Reading a nanobody interface with a lactoylglutathione lyase family enzyme

The surface this nanobody covers is a stretch of strands and loops where methionine, leucine and valine lie among charged side chains. It belongs to a catechol 2,3-dioxygenase-like lactoylglutathione lyase family enzyme from Actinomycetes. All structures and shifts in binding here come from computation, not experiment.

Target sequence: MSLRLSSCALAVDDLEQALAFYRDVLGFEVNDNAASLEAPAVAPPRQPDMRIFLVPRPADPSAERRTVADDLVHRLVFATDDCDAVFERLEAAGTEVMQEPIDRPGIRDCAFLDPSGNLLRFTQATGEGKAR

Starting nanobody: DVQLQASGGGSVQAGGSLRLSCVASQNIFRRAIAGWYRQVPGSQRERVALIYEDEEFYAGSVEGRFTISRDNAKNSIYLQMNNLKPEDSAVYYCRAKLGGTYWGQGTQVTVSS

Here is the predicted structure of the unmutated complex.
């Protein structure tokens, strides 16, 4: 089987704030799509072909969060070689901490919220899969 | 104005259990970042457990021993604390963050060896 995930859409509250976070805090590459009508996309540096489109939530103040908004991605899990370094960087930038780095069987992970309330988890493989 | 009221503290022997409750004056916990912090005199409050949407987060020192839960119908969150240790002794505060940050009054947990 040769499937690869090519793109997804991440819900955001403020496009410029989200771009700044993913570009400047997480170091992601940005495709602003200035030559097209597509939403801007970001990608982890090691996955430059991946496109995470940043899609603003509707600004309808009279409605609860709608079922359509529930169809967008609200959670991401990233693999990292260094969970503690990711944690220090995001904490220093003032990112809302959900979980400090902890060890679990075979992994070390931490969790944050991005500026739009999306849950970001960062996992580092340890121990059982590697002799380090 | 949102008011949070924590209860359920008390004294227990090491290895014992306690359940903390936090009731909000209005329905805030459905959307809030909510959870429990604890403080020993002279130290800063430390994060114990949080719940946000359908996910739970724990400090490493309590992972596997404590469980946070939420009941939106009762405007409440809970902290089930099992296998308590003397180092868990502290004043426990519930917190909700939704725009503003709201803190409950503390409830004392004392674990004797």
């Amino acid at each position: 089987m040769s499937l690869r995930l090519s793109s997804c859409a991440l819900a955001v509250d403020d496009l410029e704030q989200a771009l700044a976070f993913y570009r400047d805090v997480l170091g992601f590459e940005v495709n602003d799509n200035a030559a097209s009508l597509e939403a801007p996309a970001v990608a982890p540096p090691r996955q430059p072909d991946m496109r995470i489109f940043l899609v603003p939530r509707p600004a309808d103040p009279s409605a609860e969060r709608r079922t359509v908004a529930d169809d967008l991605v609200h959670r991401l899990v990233f693999a990292t070689d260094d969970c503690d370094a990711v944690f220090e960087r995001l904490e220093a930038a003032g990112t809302e901490v959900m979980q400090e780095p902890i060890d679990r069987p075979g992994i070390r992970d931490c969790a944050f919220l991005d500026p739009s309330g999306n849950l970001l988890r960062f996992t580092q493989a340890t121990g059982e899969g590697k002799a380090r | 104005d949102v008011q949070l009221q924590a209860s359920g503290g008390g004294s227990v022997q090491a290895g014992g259990s306690l359940r903390l409750s936090c009731v909000a004056s209005q329905n805030i916990f459905r959307r809030a970042i909510a959870g429990w912090y604890r403080q020993v005199p002279g130290s800063q409050r430390e994060r114990v457990a949080l719940i946000y949407e359908d996910e739970e987060f724990y400090a490493g020192s309590v992972e596997g021993r404590f469980t946070i839960s939420r009941d939106n119908a009762k405007n409440s969150i809970y902290l089930q604390m099992n296998n308590l240790k003397p180092e868990d002794s502290a004043v426990y505060y519930c917190r909700a963050k939704l725009g503003g940050t709201y803190w409950g009054q503390g409830t004392q947990v004392t674990v004797s060896s």

Numbering runs sequentially along each chain, not by an antibody scheme. Initially, the binder's Ile33 in CDR1 and Leu50, Tyr52 and Phe57 in CDR2 cover the target's hydrophobic Met98, Leu113 and Leu119, with salt bridges around them. Each mutant is compared with the working design, the best so far. Edited residues are always the binder's, and their contact partners the target's.

Does binding rise after changing phenylalanine 57 to glycine and arginine 95 to serine? No, predicted binding falls sharply. Phe57 lies against Met98 and Leu119, while Arg95 in CDR3 pairs with Glu96. Removing both the ring and the charge leaves no reliable pose, and either loss could be responsible.

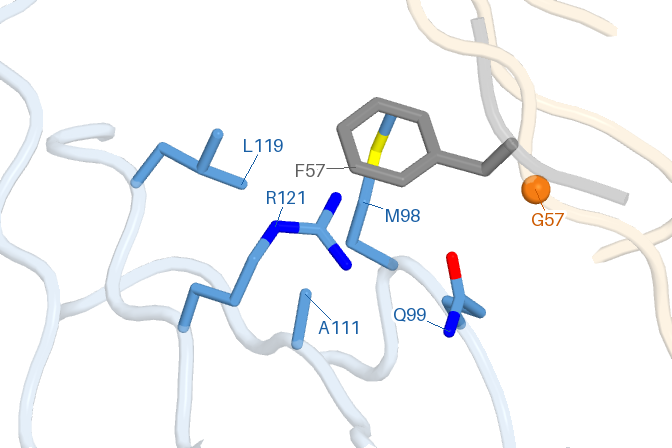
Phenylalanine 57 (old, gray) to glycine (new, orange), with target Met98, Ala111 and Leu119 in blue. Dashes in these pictures mark polar contacts in a single prediction; the description keeps to bonds found in a majority of the models.

Would you expect arginine 31 to lysine and glutamate 55 to tryptophan to destabilise the complex? No, it is predicted to be stabilised. Position 31 in CDR1 loses only a glancing contact with Arg65. Position 55 in CDR2 trades salt bridges with Arg75 and Arg121 for packing against those arginines, Val77 and Leu119, plausibly burying more surface. The binder shifts, bringing its Tyr52 to the target's Val73. Both edits enter the working design.

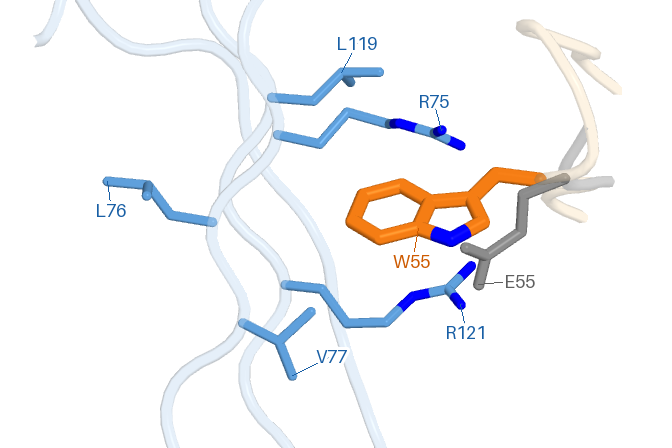
Glutamate 55 to tryptophan in the new pose, beside target Arg75, Val77, Leu119 and Arg121.

Does the mutant with tyrosine 52 to isoleucine and glutamate 53 to alanine outperform the working design? No, it is predicted to underperform badly, with no dependable placement. Tyr52 hydrogen-bonds to the Val73 backbone and Glu53 rests against Arg75, contacts that shorter, nonpolar side chains probably cannot reproduce.

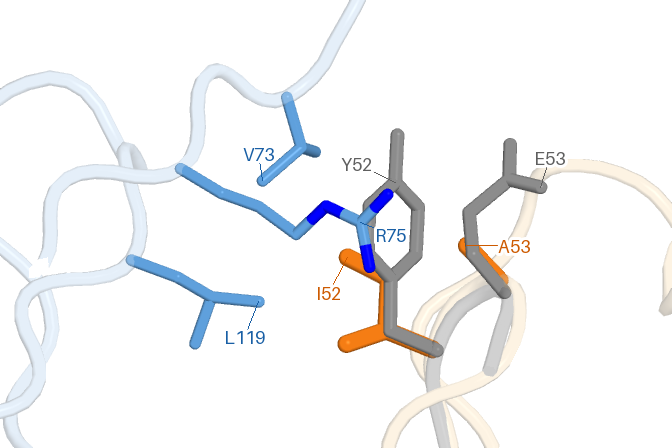
Tyrosine 52 to isoleucine and glutamate 53 to alanine, overlaid on the earlier pose near target Val73 and Arg75.

Would aspartate 54 to serine and phenylalanine 57 to tyrosine leave binding unaffected? No, computed binding drops steeply and the pose becomes uncertain. Serine cannot keep Asp54's salt bridge with Arg75, and tyrosine's hydroxyl may fit poorly where Phe57 nestles among Met98, Ala111 and Leu119.

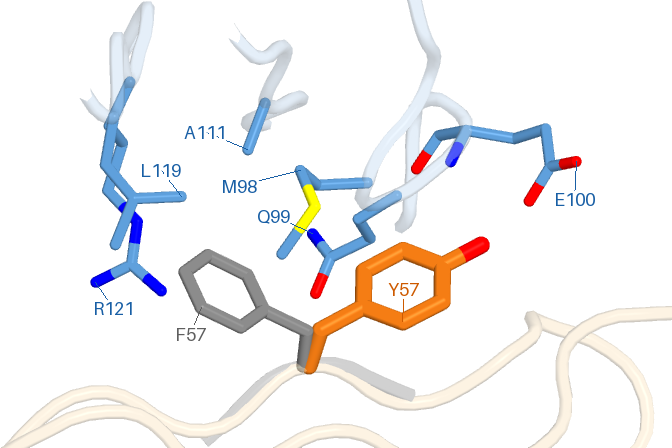
Phenylalanine 57 to tyrosine, overlaid on the earlier pose among target Met98, Ala111 and Leu119.

Does binding increase with tryptophan 55 to glutamate and phenylalanine 57 to glutamine? No, it is predicted to fall a long way, and no clear pose emerges. The starting design accommodates Glu55, so suspicion falls on placing a polar amide in Phe57's largely hydrophobic seat.

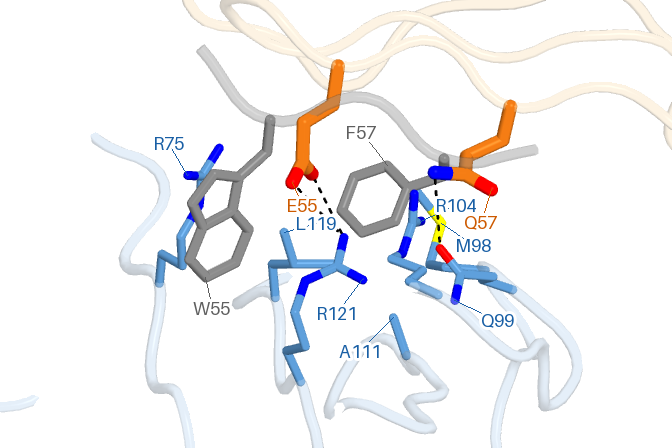
Tryptophan 55 to glutamate and phenylalanine 57 to glutamine, near target Arg75, Met98 and Leu119.

Should tyrosine 52 to leucine and aspartate 54 to glutamate destabilise the complex? Yes, the modelled complex is less stable. In a shifted pose, Leu52 reaches Met98 and Leu113 but lacks the hydrogen bond to Val73. Glu54 loses the salt bridge with Arg75, so conserving a charge need not conserve its contact.

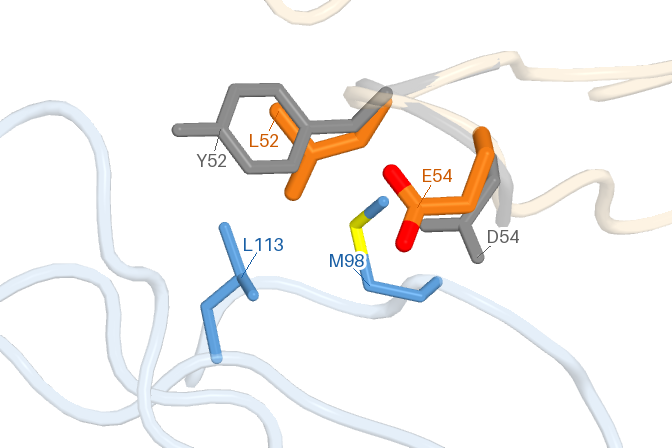
Tyrosine 52 to leucine and aspartate 54 to glutamate in the new pose, with target Met98 and Leu113.

Is it fair to say that leucine 50 to methionine with phenylalanine 57 to leucine beats the working design? No, its predicted binding is far poorer, without a trustworthy pose. Both original residues touch Met98. Their replacements remain hydrophobic, which suggests that shape matters here too.

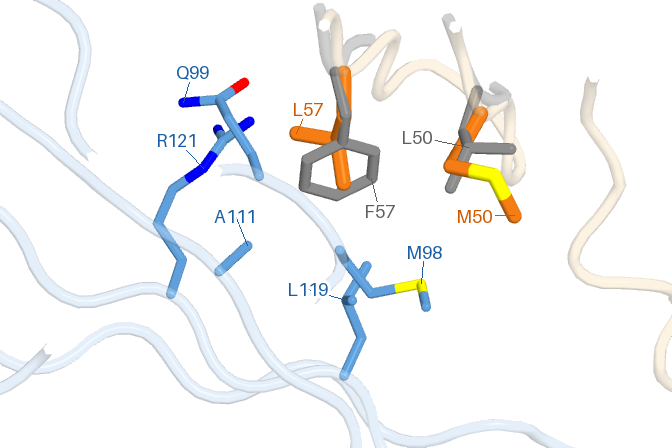
Leucine 50 to methionine and phenylalanine 57 to leucine, by target Met98, Ala111 and Leu119.

Is it true that arginine 30 to glutamate and tryptophan 55 to glutamate leave binding unaffected? Yes, the prediction is essentially unchanged. Position 30 in CDR1 has no lasting contact either way. As the pose moves, Glu55 forms salt bridges with Arg104 and Arg121, perhaps offsetting the lost tryptophan packing. Neither edit is kept.

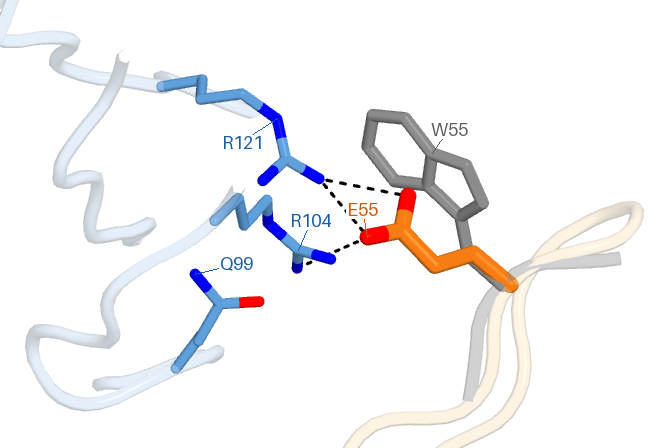
Tryptophan 55 to glutamate in the new pose, near target Gln99, Arg104 and Arg121.

Does binding rise after tyrosine 52 to isoleucine and phenylalanine 57 to alanine? No, computed binding plunges, and the binder cannot be placed reliably. The smaller side chains presumably replace neither Tyr52's hydrogen bond nor Phe57's broad contact around Met98 and Leu119.

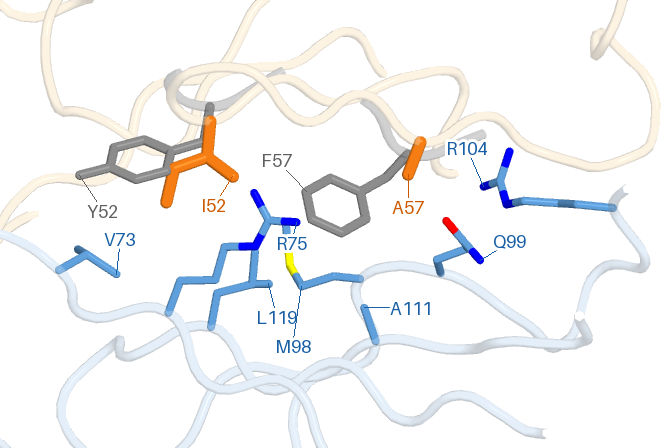
Tyrosine 52 to isoleucine and phenylalanine 57 to alanine, with target Val73, Met98 and Leu119.

Would you expect tyrosine 52 to histidine and tryptophan 55 to glutamate to destabilise the complex? No, predicted stability stays about the same. The binder resettles with His52 against Leu113 and Glu55 paired with Arg75 and Arg121. These and new salt bridges elsewhere may balance the lost packing and hydrogen bond. The working design stands.

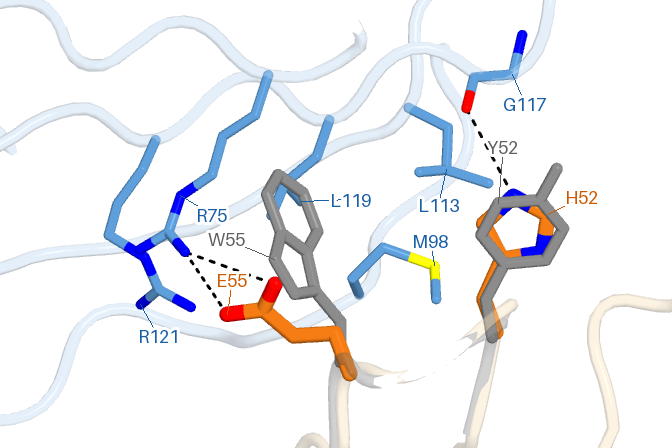
Tyrosine 52 to histidine and tryptophan 55 to glutamate in the new pose, near target Arg75, Leu113 and Arg121.

Does aspartate 54 to asparagine with tryptophan 55 to glutamine outperform the working design? Yes, it is predicted to bind better. Local contacts do not explain this: Asn54 gives up a salt bridge and only grazes Arg75, while Gln55 touches that arginine alone. The gain may come from a shift that settles the binder's Tyr52 on the target's Met98 and Leu113. Both edits carry forward.

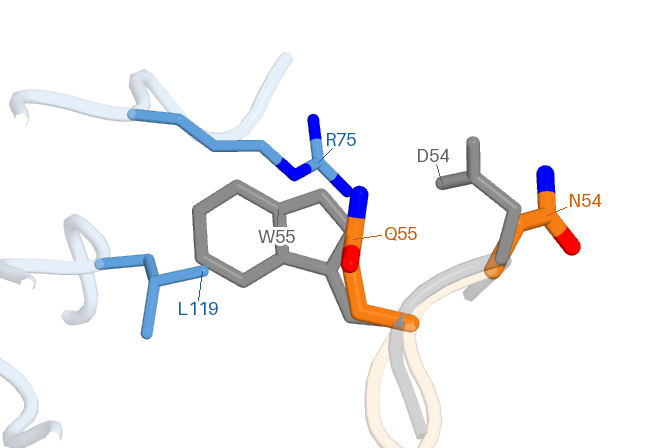
Aspartate 54 to asparagine and tryptophan 55 to glutamine in the new pose, beside target Arg75 and Leu119.

Would alanine 34 to serine and glutamine 55 to tryptophan leave binding as it is? No, predicted binding rises. Position 34 in CDR1 stays clear of steady contact, whereas Trp55 extends the packing from Arg75 to Val73 and Leu119. The large ring is the likelier cause, though serine could act indirectly. Both join the working design.

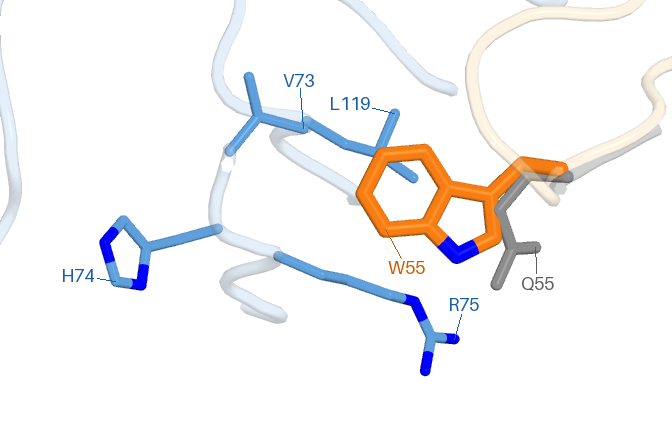
Glutamine 55 to tryptophan, with target Val73, Arg75 and Leu119.

Does binding improve after tyrosine 52 to valine and phenylalanine 57 to valine? No, modelled binding falls heavily, leaving no convincing pose. Tyr52 now covers Met98 and Leu113 and hydrogen-bonds to the Gly117 backbone. Short, branched valine probably lacks the reach to replace either it or Phe57.

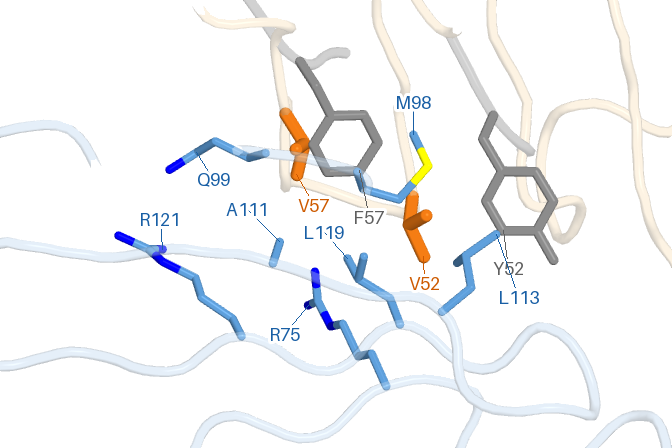
Tyrosine 52 and phenylalanine 57 to valine, among target Met98, Leu113 and Leu119.

Should isoleucine 33 to leucine and tyrosine 52 to asparagine destabilise the complex? Yes, the predicted loss is large and the pose unresolved. Ile33 and Tyr52 both lean on Met98 and Leu113, so reshaping one and making the other small and polar may uncover that patch.

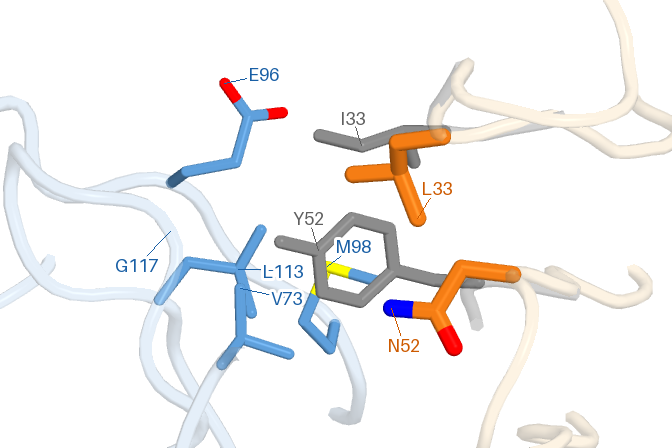
Isoleucine 33 to leucine and tyrosine 52 to asparagine, overlaid on the earlier pose by target Met98, Leu113 and Gly117.

Does tyrosine 52 to histidine with glutamate 53 to tryptophan outperform the working design? No, it is predicted to underperform. His52 keeps Leu113 but loses Met98 and the bond to Gly117, while position 53 moves from Val73 to Ala69, apparently too little compensation.

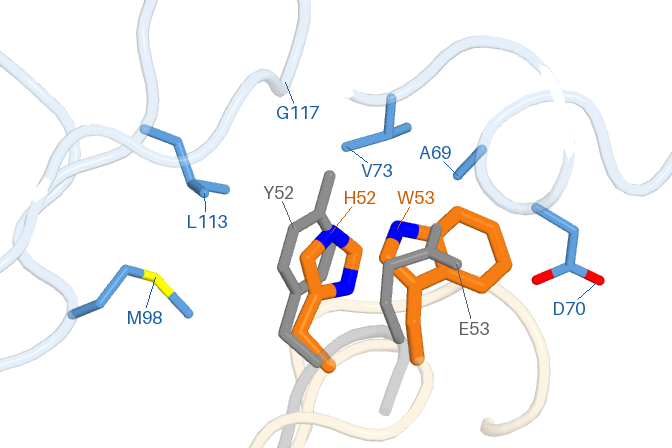
Tyrosine 52 to histidine and glutamate 53 to tryptophan, near target Ala69, Val73, Met98 and Leu113.

The best design overall carries arginine 31 to lysine, alanine 34 to serine, aspartate 54 to asparagine and glutamate 55 to tryptophan. It is predicted to bind far better than the start, with a confidently modelled interface.

Final nanobody: DVQLQASGGGSVQAGGSLRLSCVASQNIFRKAISGWYRQVPGSQRERVALIYENWEFYAGSVEGRFTISRDNAKNSIYLQMNNLKPEDSAVYYCRAKLGGTYWGQGTQVTVSS

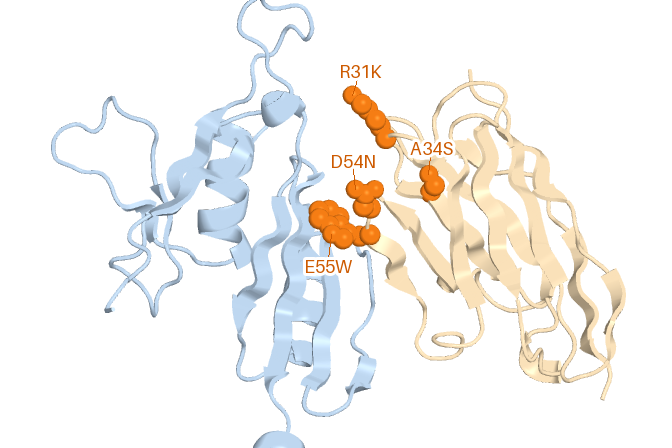
The final complex, target pale blue and binder pale orange, with side chains that differ from the start as orange spheres.

The predictions favor a binder that covers the target's Met98, Leu113 and Leu119 with Ile33, Leu50, Tyr52 and Phe57, the tyrosine adding a backbone hydrogen bond. Beside the target's Arg75 they favor neutral Asn54 with a broad Trp55, although glutamate and glutamine at 55 are tolerated in some combinations. The binder's Arg47, Glu63 and Lys97 supply complementary charges for the target's Glu100, Arg104 and Glu96, respectively. Because the edits come in pairs, individual roles remain inferences, but the predictions argue most strongly against replacing Phe57 or putting a nonaromatic side chain at position 52.